The binder covers a mixed surface of loops, short strands and helices, where exposed hydrophobic and aromatic side chains lie among charged ones. This surface belongs to an SprT-like family protein from Nitrososphaera. All structures and binding changes described here are computed predictions, not laboratory observations.

The target sequence, possibly a single domain: MLRFTRVAEAKFSGEFQERVLKVYGLFPELAEHDIKCGYIRKGMRLLGTARGWTTPKQISLQPNVGRMTIAHELTHLLQGSDGVPHGEKACDIWAVARLPAEMLDEQPYYLLRHWHRERWLRNRVQAKALCERAIGVRRTERNYIKWLSGELRHLK

The starting minibinder, 75 residues long: EKIIYLGPDGSVSEDENDPELAEVVAISDERDDVFEDYSLSPATRRAKLRAIQKKAVAFLRKYGYADLFSLSDLQ

Backbone model:
Amino acid sequence: MLRFTRVAEAKFSGEFQERVLKVYGLFPELAEHDIKCGYIRKGMRLLGTARGWTTPKQISLQPNVGRMTIAHELTHLLQGSDGVPHGEKACDIWAVARLPAEMLDEQPYYLLRHWHRERWLRNRVQAKALCERAIGVRRTERNYIKWLSGELRHLK
Amino acid sequence: EKIIYLGPDGSVSEDENDPELAEVVAISDERDDVFEDYSLSPATRRAKLRAIQKKAVAFLRKYGYADLFSLSDLQ
Repeated sequence: MLRFTRVAEAKFSGEFQERVLKVYGLFPELAEHDIKCGYIRKGMRLLGTARGWTTPKQISLQPNVGRMTIAHELTHLLQGSDGVPHGEKACDIWAVARLPAEMLDEQPYYLLRHWHRERWLRNRVQAKALCERAIGVRRTERNYIKWLSGELRHLK
Repeated sequence: EKIIYLGPDGSVSEDENDPELAEVVAISDERDDVFEDYSLSPATRRAKLRAIQKKAVAFLRKYGYADLFSLSDLQ
């Protein structure tokens, strides 16, 4: 179950807490784990962190970060033990594949840091489909991230 | 030990020459390369990951994120 720390409860609006819990609901693998969600002060460039090796498992978030940021940190909790490969780009790929397209409110930073937000919003449906294909391609292609980056370059 | 880092509005057009962003991306890319390099022995992989972790800790101290390590807001 995901619970907020005392500081996070005090600093996060009810609306933001609901956003976090809505995204958390897309991660049924985490339902039987204790998870703490902490606070990162506004103004830092660090938007989120995750520690999947602790008990309870831990994430921390700045207030009002997008759904993609929340999903990115929750996806870190699945890496290794739940079949998600390690790494930040892999985390982006699996998070994009998991979220419904309407929840993909930010570009995946490590995968597509050079994209403007408007380019992402125009292309997120196609980009999500490519991330889903990359997960399947990984079974037979070890350099699946290079393959995916090549495909993404074609999206205007 | 895992960090996501985005610009203030999530846009990549925002200061591509920012040395903090360049450094976090370089550390992240190096770690991703180690995870995807299946030719590494287990011992070599562990050594590379430890060296990258030292860079990540140094990065956090250099750019003022040390408070996050010491505050333990994840409790």

Each mutant is made from the current lead and compared with it, beginning with this starting design.

## Mutant 1: V24W

Val24, in the binder's first helix, only grazes target Tyr110. Is V24W predicted to bind more or less avidly than the starting design?

More avidly, and it becomes the current lead. Trp24 rests against Tyr110 and hydrogen bonds to it, so its longer reach probably helps in this setting.

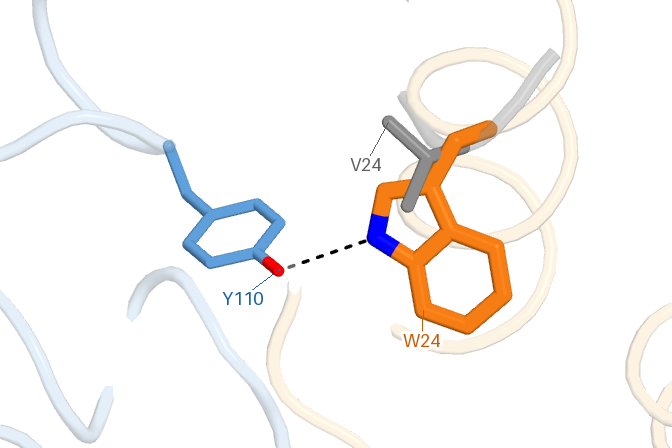
V24W beside target Tyr110, with the old side chain gray, the new one orange and the target blue. These views use one predicted model apiece and draw its polar contacts as dashes; a bond that most other predictions lack is treated as absent in the text.

## Mutant 2: E36F

Glu36, in the same helix, lies against target Tyr144 and Ile145. Does predicted binding go up, go down or stay flat after E36F?

Down sharply, and the swap is dropped. No reliable bound arrangement emerges, so a poor fit for the bulky ring is only a guess.

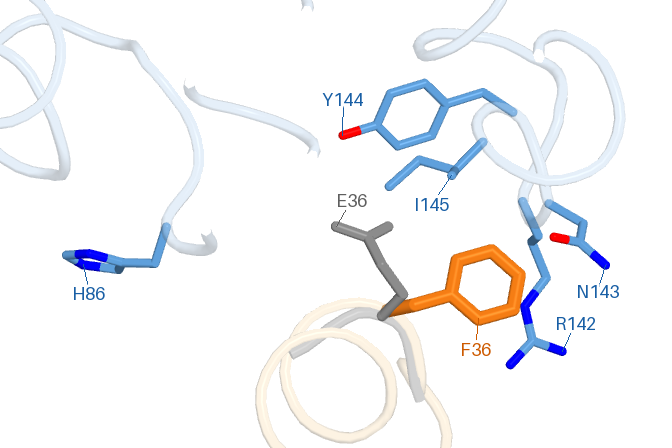
E36F with target His86, Arg142, Tyr144 and Ile145.

## Mutant 3: D29P

The binder's first helix forms salt bridges to target Lys89 and Arg113 through Asp29. Would D29P strengthen the modelled grip?

No, it weakens it greatly, and the binder cannot be placed with confidence. Proline has no charge to pair with these residues and probably disrupts the helix too.

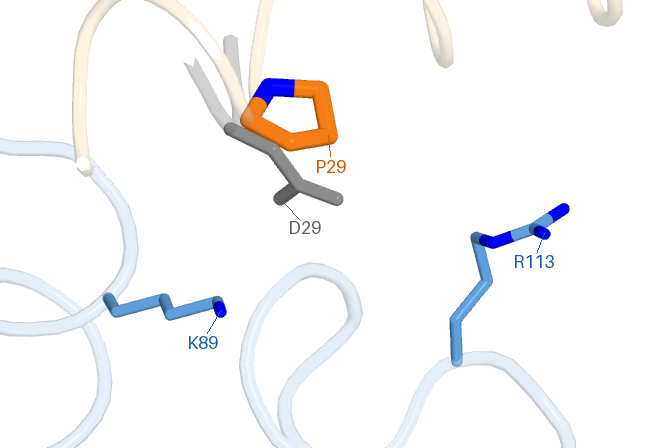
D29P with target Lys89 and Arg113.

## Mutant 4: E1M

Glu1, at the binder's tip, has no lasting contact with the target. Should we expect E1M to bind more or less avidly?

About equally, so Glu1 stays. The binder shifts, with Met1 meeting target Leu46 and its backbone hydrogen bonding to target His76, Glu88 and Tyr110. These additions bring no clear predicted gain.

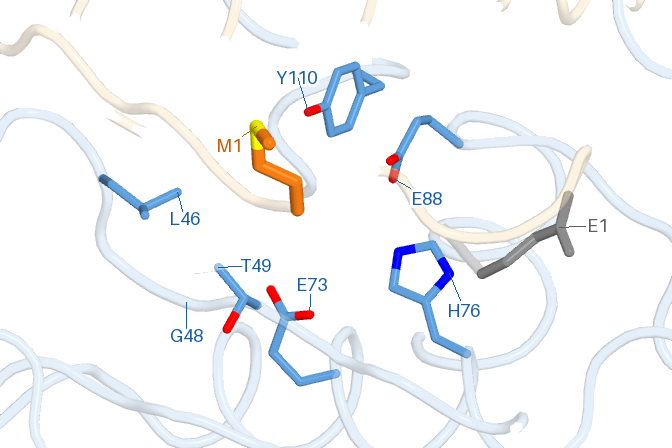
E1M with target Leu46, His76, Glu88 and Tyr110, the old binder overlaid on the new pose.

## Mutant 5: D9L

Asp9, in a binder loop, brushes target Leu47. Up, down or flat: where does computed binding go after D9L?

Far up, making this the current lead. Leu9 settles against target Leu46, and the binder shifts, bringing its Tyr5 onto target Gln79 and Gly87 while its Val25 leaves target Tyr109. A hydrophobic side chain likely suits these target leucines better than a charge, and the shift may contribute.

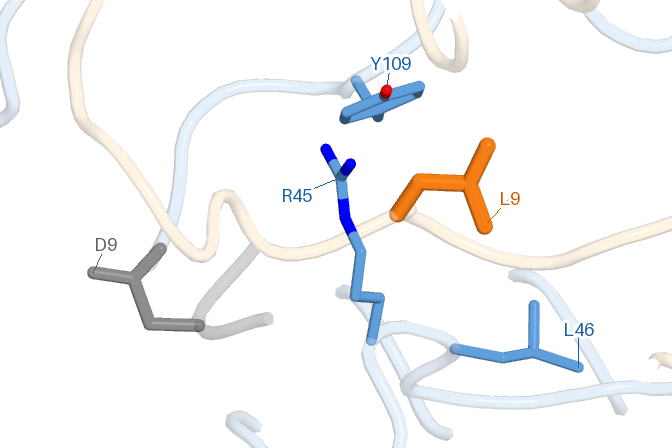
D9L with target Arg45, Leu46 and Tyr109, the old binder overlaid on the new pose.

## Mutant 6: S28G

Ser28, in the binder's first helix, sits against target Tyr110. Would S28G tighten the predicted grip?

No, it loosens it, and the current lead stands. Gly28 makes no stable contact, and binder Tyr5 and Asp32 lose hydrogen bonds to target Gln79 and Lys89, respectively. In this background, serine may help seat the helix.

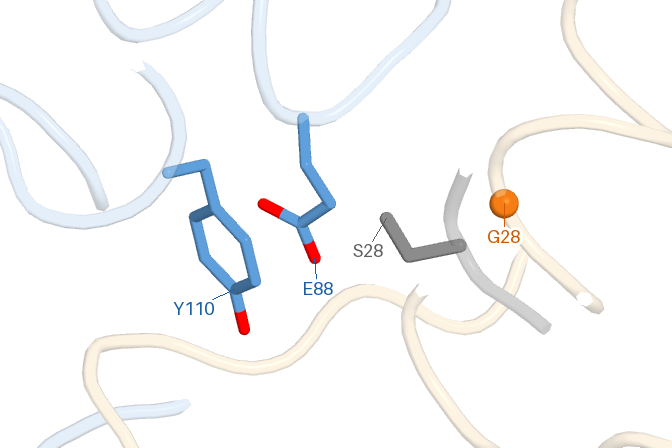
S28G with target Glu88 and Tyr110.

## Mutant 7: G10Y

Gly10, in a binder loop, hydrogen bonds through its backbone to target Arg45. Is G10Y modelled as a more or less avid binder?

About equally avid, and it is not kept. Tyr10 retains the bonds and leans on Arg45, suggesting that the backbone matters more here than the side chain.

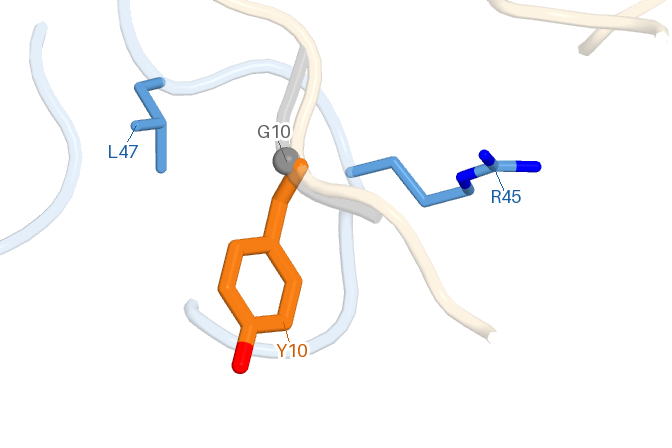
G10Y with target Arg45 and Leu47.

## Mutant 8: L68P

The binder's loop residue Leu68 lightly contacts target Met44, Leu46, Thr49 and Arg51. Does predicted binding rise, fall or hold after L68P?

It falls, so leucine stays. Pro68 has no lasting target contact, and binder Asp73 loses its hydrogen bond to target Trp53. Proline may bend this loop unfavorably.

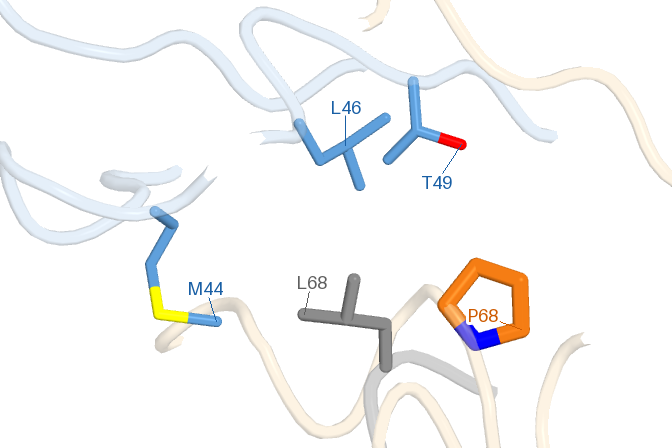
L68P with target Met44, Leu46 and Thr49.

## Mutant 9: Y65R

Tyr65, in a binder loop, rests on target Met44 and Leu46. Would Y65R strengthen the computed hold?

No, it weakens it and is set aside. Arg65 keeps Met44 but loses Leu46, probably because a flexible, charged chain covers this hydrophobic patch less well than tyrosine.

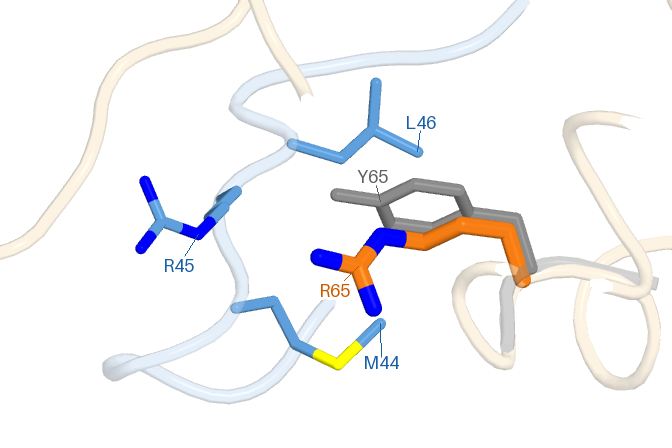
Y65R with target Met44, Arg45 and Leu46.

## Mutant 10: Y38S

Tyr38, in the loop after the binder's first helix, hydrogen bonds to target Arg138. Is Y38S expected to bind more or less avidly?

About the same, leaving the current lead unchanged. Ser38 has no steady partner on the target, so the lost bond seems to be worth little.

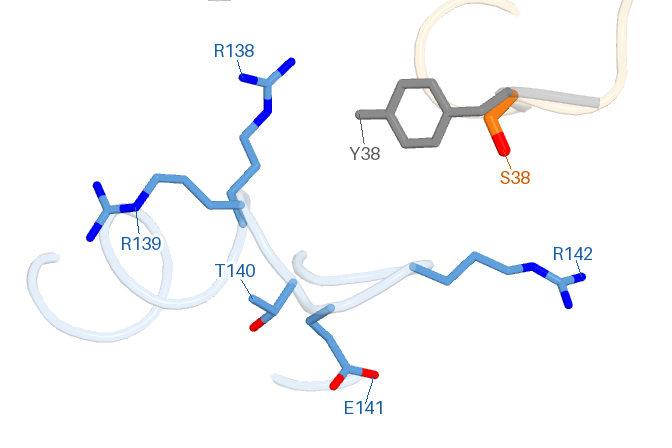
Y38S with the target stretch from Arg138 to Arg142.

## Mutant 11: Y38F

Y38F keeps the ring of binder Tyr38, the partner of target Arg138, but removes its hydroxyl. Is modelled binding up, down or flat?

Flat, and tyrosine stays. Phe38 only skims target Arg138 and Arg142. Together with the serine mutant, this suggests that neither ring nor hydroxyl is essential.

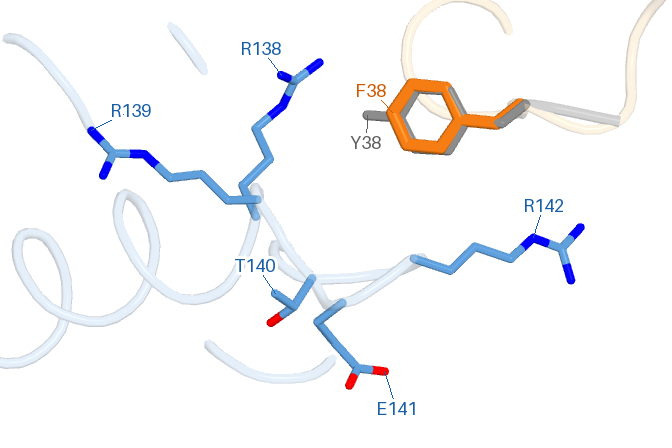
Y38F with the target stretch from Arg138 to Arg142.

## Mutant 12: D32P+E36R+L68F

In the binder's first helix, Asp32 touches target Gly87 and Lys89 and hydrogen bonds to the backbone of Glu88 and Lys89, while Glu36 meets target Ile145. Binder Leu68 lies loosely by target Met44 and Leu46. Would D32P+E36R+L68F improve the predicted grip?

No, it weakens it greatly, and no swap is kept. Pro32 retains only Gly87, Arg36 grazes target Arg142 and Asn143, and Phe68 presses on target Ile40, Met44 and Leu46. Trading aspartate's bonds for a proline in a helix is a plausible cause, but no swap is tested alone.

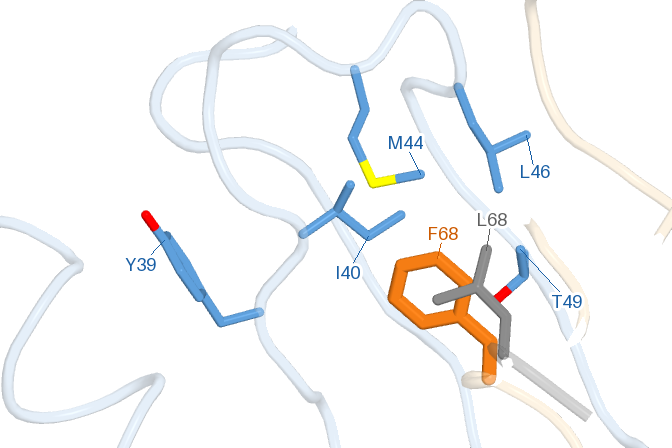
The L68F swap with target Ile40, Met44 and Leu46.

## Mutant 13: L21T

Leu21, early in the binder's first helix, leans on target Tyr109. Does the prediction have L21T binding more or less avidly?

More avidly, and it takes over as the current lead. Thr21 hydrogen bonds to target Arg45, so a small polar side chain may serve better here than a hydrophobic one.

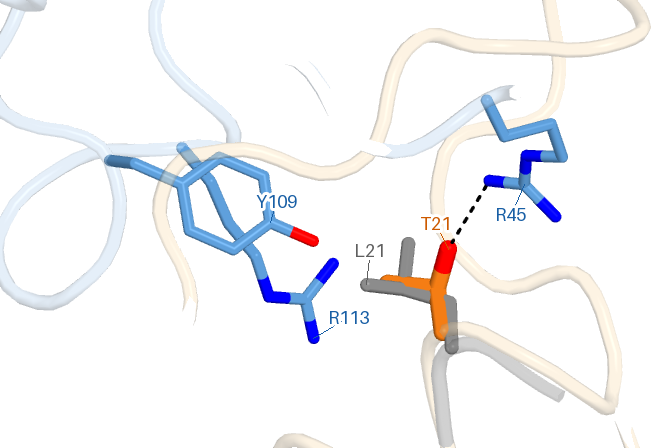
L21T with target Arg45, Tyr109 and Arg113.

## Mutant 14: V12A+W24V+S28G

The binder's loop residue Val12 rests on target Arg45. Its helical Trp24 and Ser28 both touch target Tyr110, the tryptophan also through a hydrogen bond. Up, down or flat: what is predicted for binding after V12A+W24V+S28G?

Up, and all three swaps enter the current lead. Ala12 grazes Arg45, Val24 sits against Tyr110, and Gly28 skims target Glu88 and Tyr110. Binder Ile4 gains target Arg51 and Trp53, and binder Tyr5 pairs its backbone with target Ala50, though some nearby contacts go.

Smaller side chains may let the binder settle differently. No swap can take sole credit, and since Trp24 and Ser28 were each favored earlier, their value appears to depend on context.

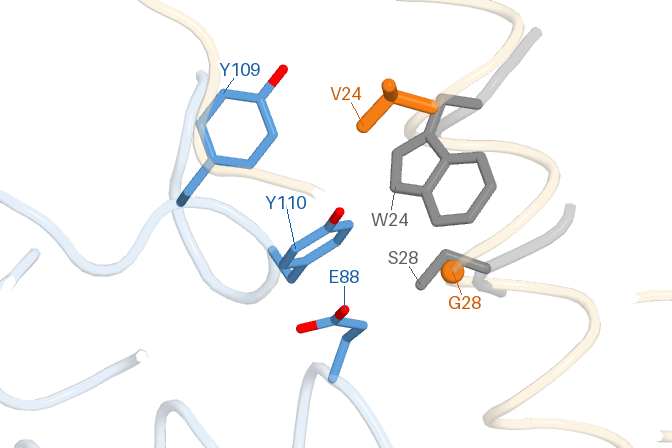
W24V+S28G with target Glu88, Tyr109 and Tyr110.

## Mutant 15: Q53M

Gln53, in the binder's second helix, just reaches target Trp53. Would Q53M firm up the modelled grip?

No, it stays roughly where it was, and glutamine remains. Met53 makes equally slight contact, probably too little for its hydrophobicity to matter.

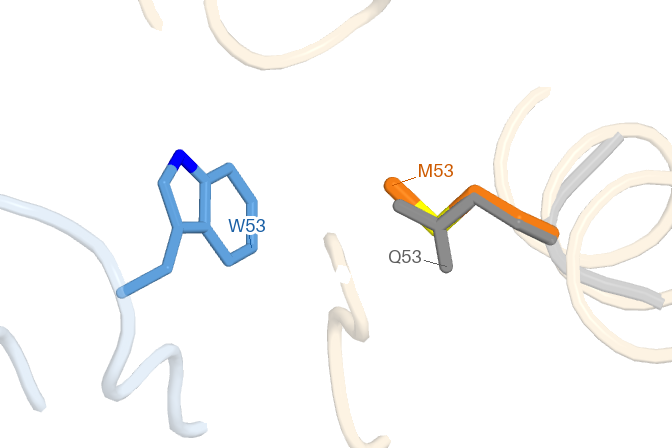
The binder's Q53M swap with target Trp53.

## Mutant 16: Y65W

Binder Tyr65 now both covers target Met44 and Leu46 and hydrogen bonds to the target backbone at Arg45 and Leu46. Is Y65W predicted to bind more or less avidly?

Less avidly, so tyrosine stays. Trp65 touches all three residues but loses the hydrogen bonds, and new salt bridges elsewhere do not compensate. Tyrosine's combination of ring and hydroxyl seems to fit best.

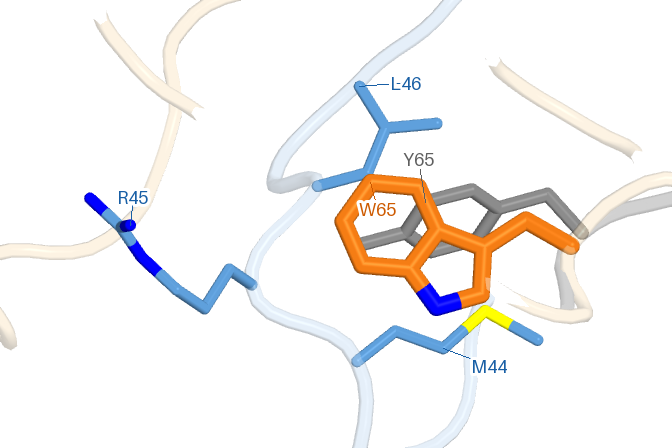
Y65W with target Met44, Arg45 and Leu46.

## Mutant 17: P8A

Pro8, in the binder's strand, pairs its backbone with target Leu47 and nestles among target Leu47, Thr69 and Tyr109. Does computed binding climb, drop or stay level after P8A?

It drops, and proline is retained. Ala8 keeps the Leu47 contacts but loses Thr69 and Tyr109, while binder Gly10 and Thr21 lose hydrogen bonds to target Arg45. Proline's ring likely fills this recess and steadies the adjoining loop.

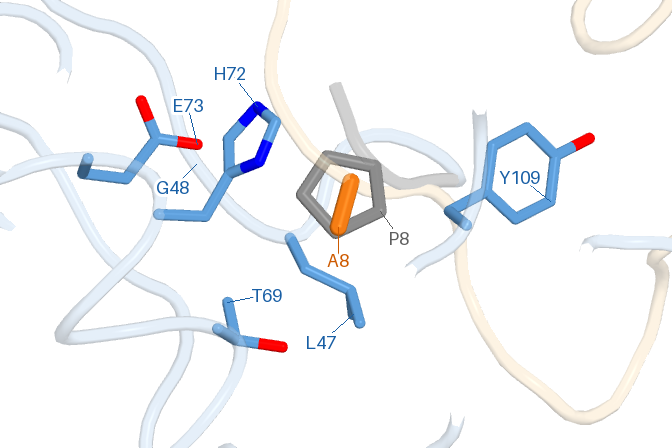
P8A with target Leu47, Thr69 and Tyr109.

## Mutant 18: S11M

Ser11, in a binder loop, makes glancing contact with target Arg45. Should S11M be expected to bind more or less avidly?

About equally, and the swap is not kept. Met11 hardly reaches Arg45 either, suggesting a position on the fringe of the interface.

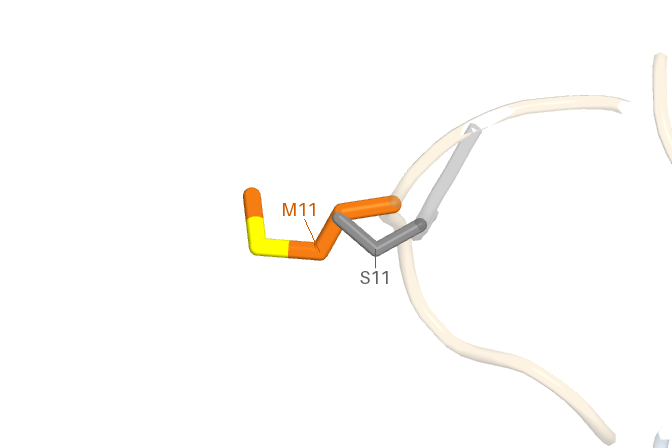
S11M, with no target residue close enough to be drawn.

## The best design

The best design overall is mutant 14, predicted to bind far better than the start, with a confidently modelled interface. It carries D9L+V12A+L21T+S28G, position 24 having returned to valine.

Its sequence: EKIIYLGPLGSASEDENDPETAEVVAIGDERDDVFEDYSLSPATRRAKLRAIQKKAVAFLRKYGYADLFSLSDLQ

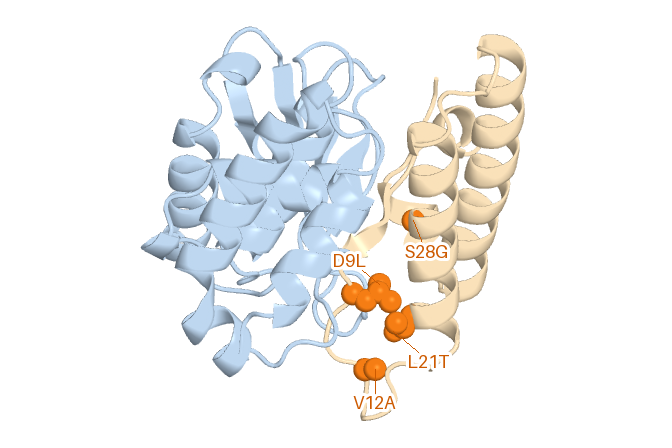
The whole final complex, with the target pale blue, the binder pale orange and side chains that differ from the start as orange spheres.

## What this target wants

The predictions favor a short binder strand and loop whose backbone, at Tyr5, Gly7, Pro8 and Gly10, pairs with the target between Arg45 and Ala50. They prefer proline at position 8 and hydrophobic leucine at 9, beside target Leu46. Across the same target loop, tyrosine at binder position 65 outperforms both arginine and tryptophan.

Along the binder's first helix, they favor a small polar residue at 21 for target Arg45. The aspartates at binder positions 29 and 32, near target Lys89, look worth keeping, although only proline was tried in their place, and at 32 only alongside other swaps. Small residues at 12, 24 and 28 are favored as a set.

The predictions argue against proline within that helix or at 68, phenylalanine at 36, and glycine at 28 on its own. The swaps tried at binder positions 1, 10, 11, 38 and 53 make little predicted difference, even when they add contacts.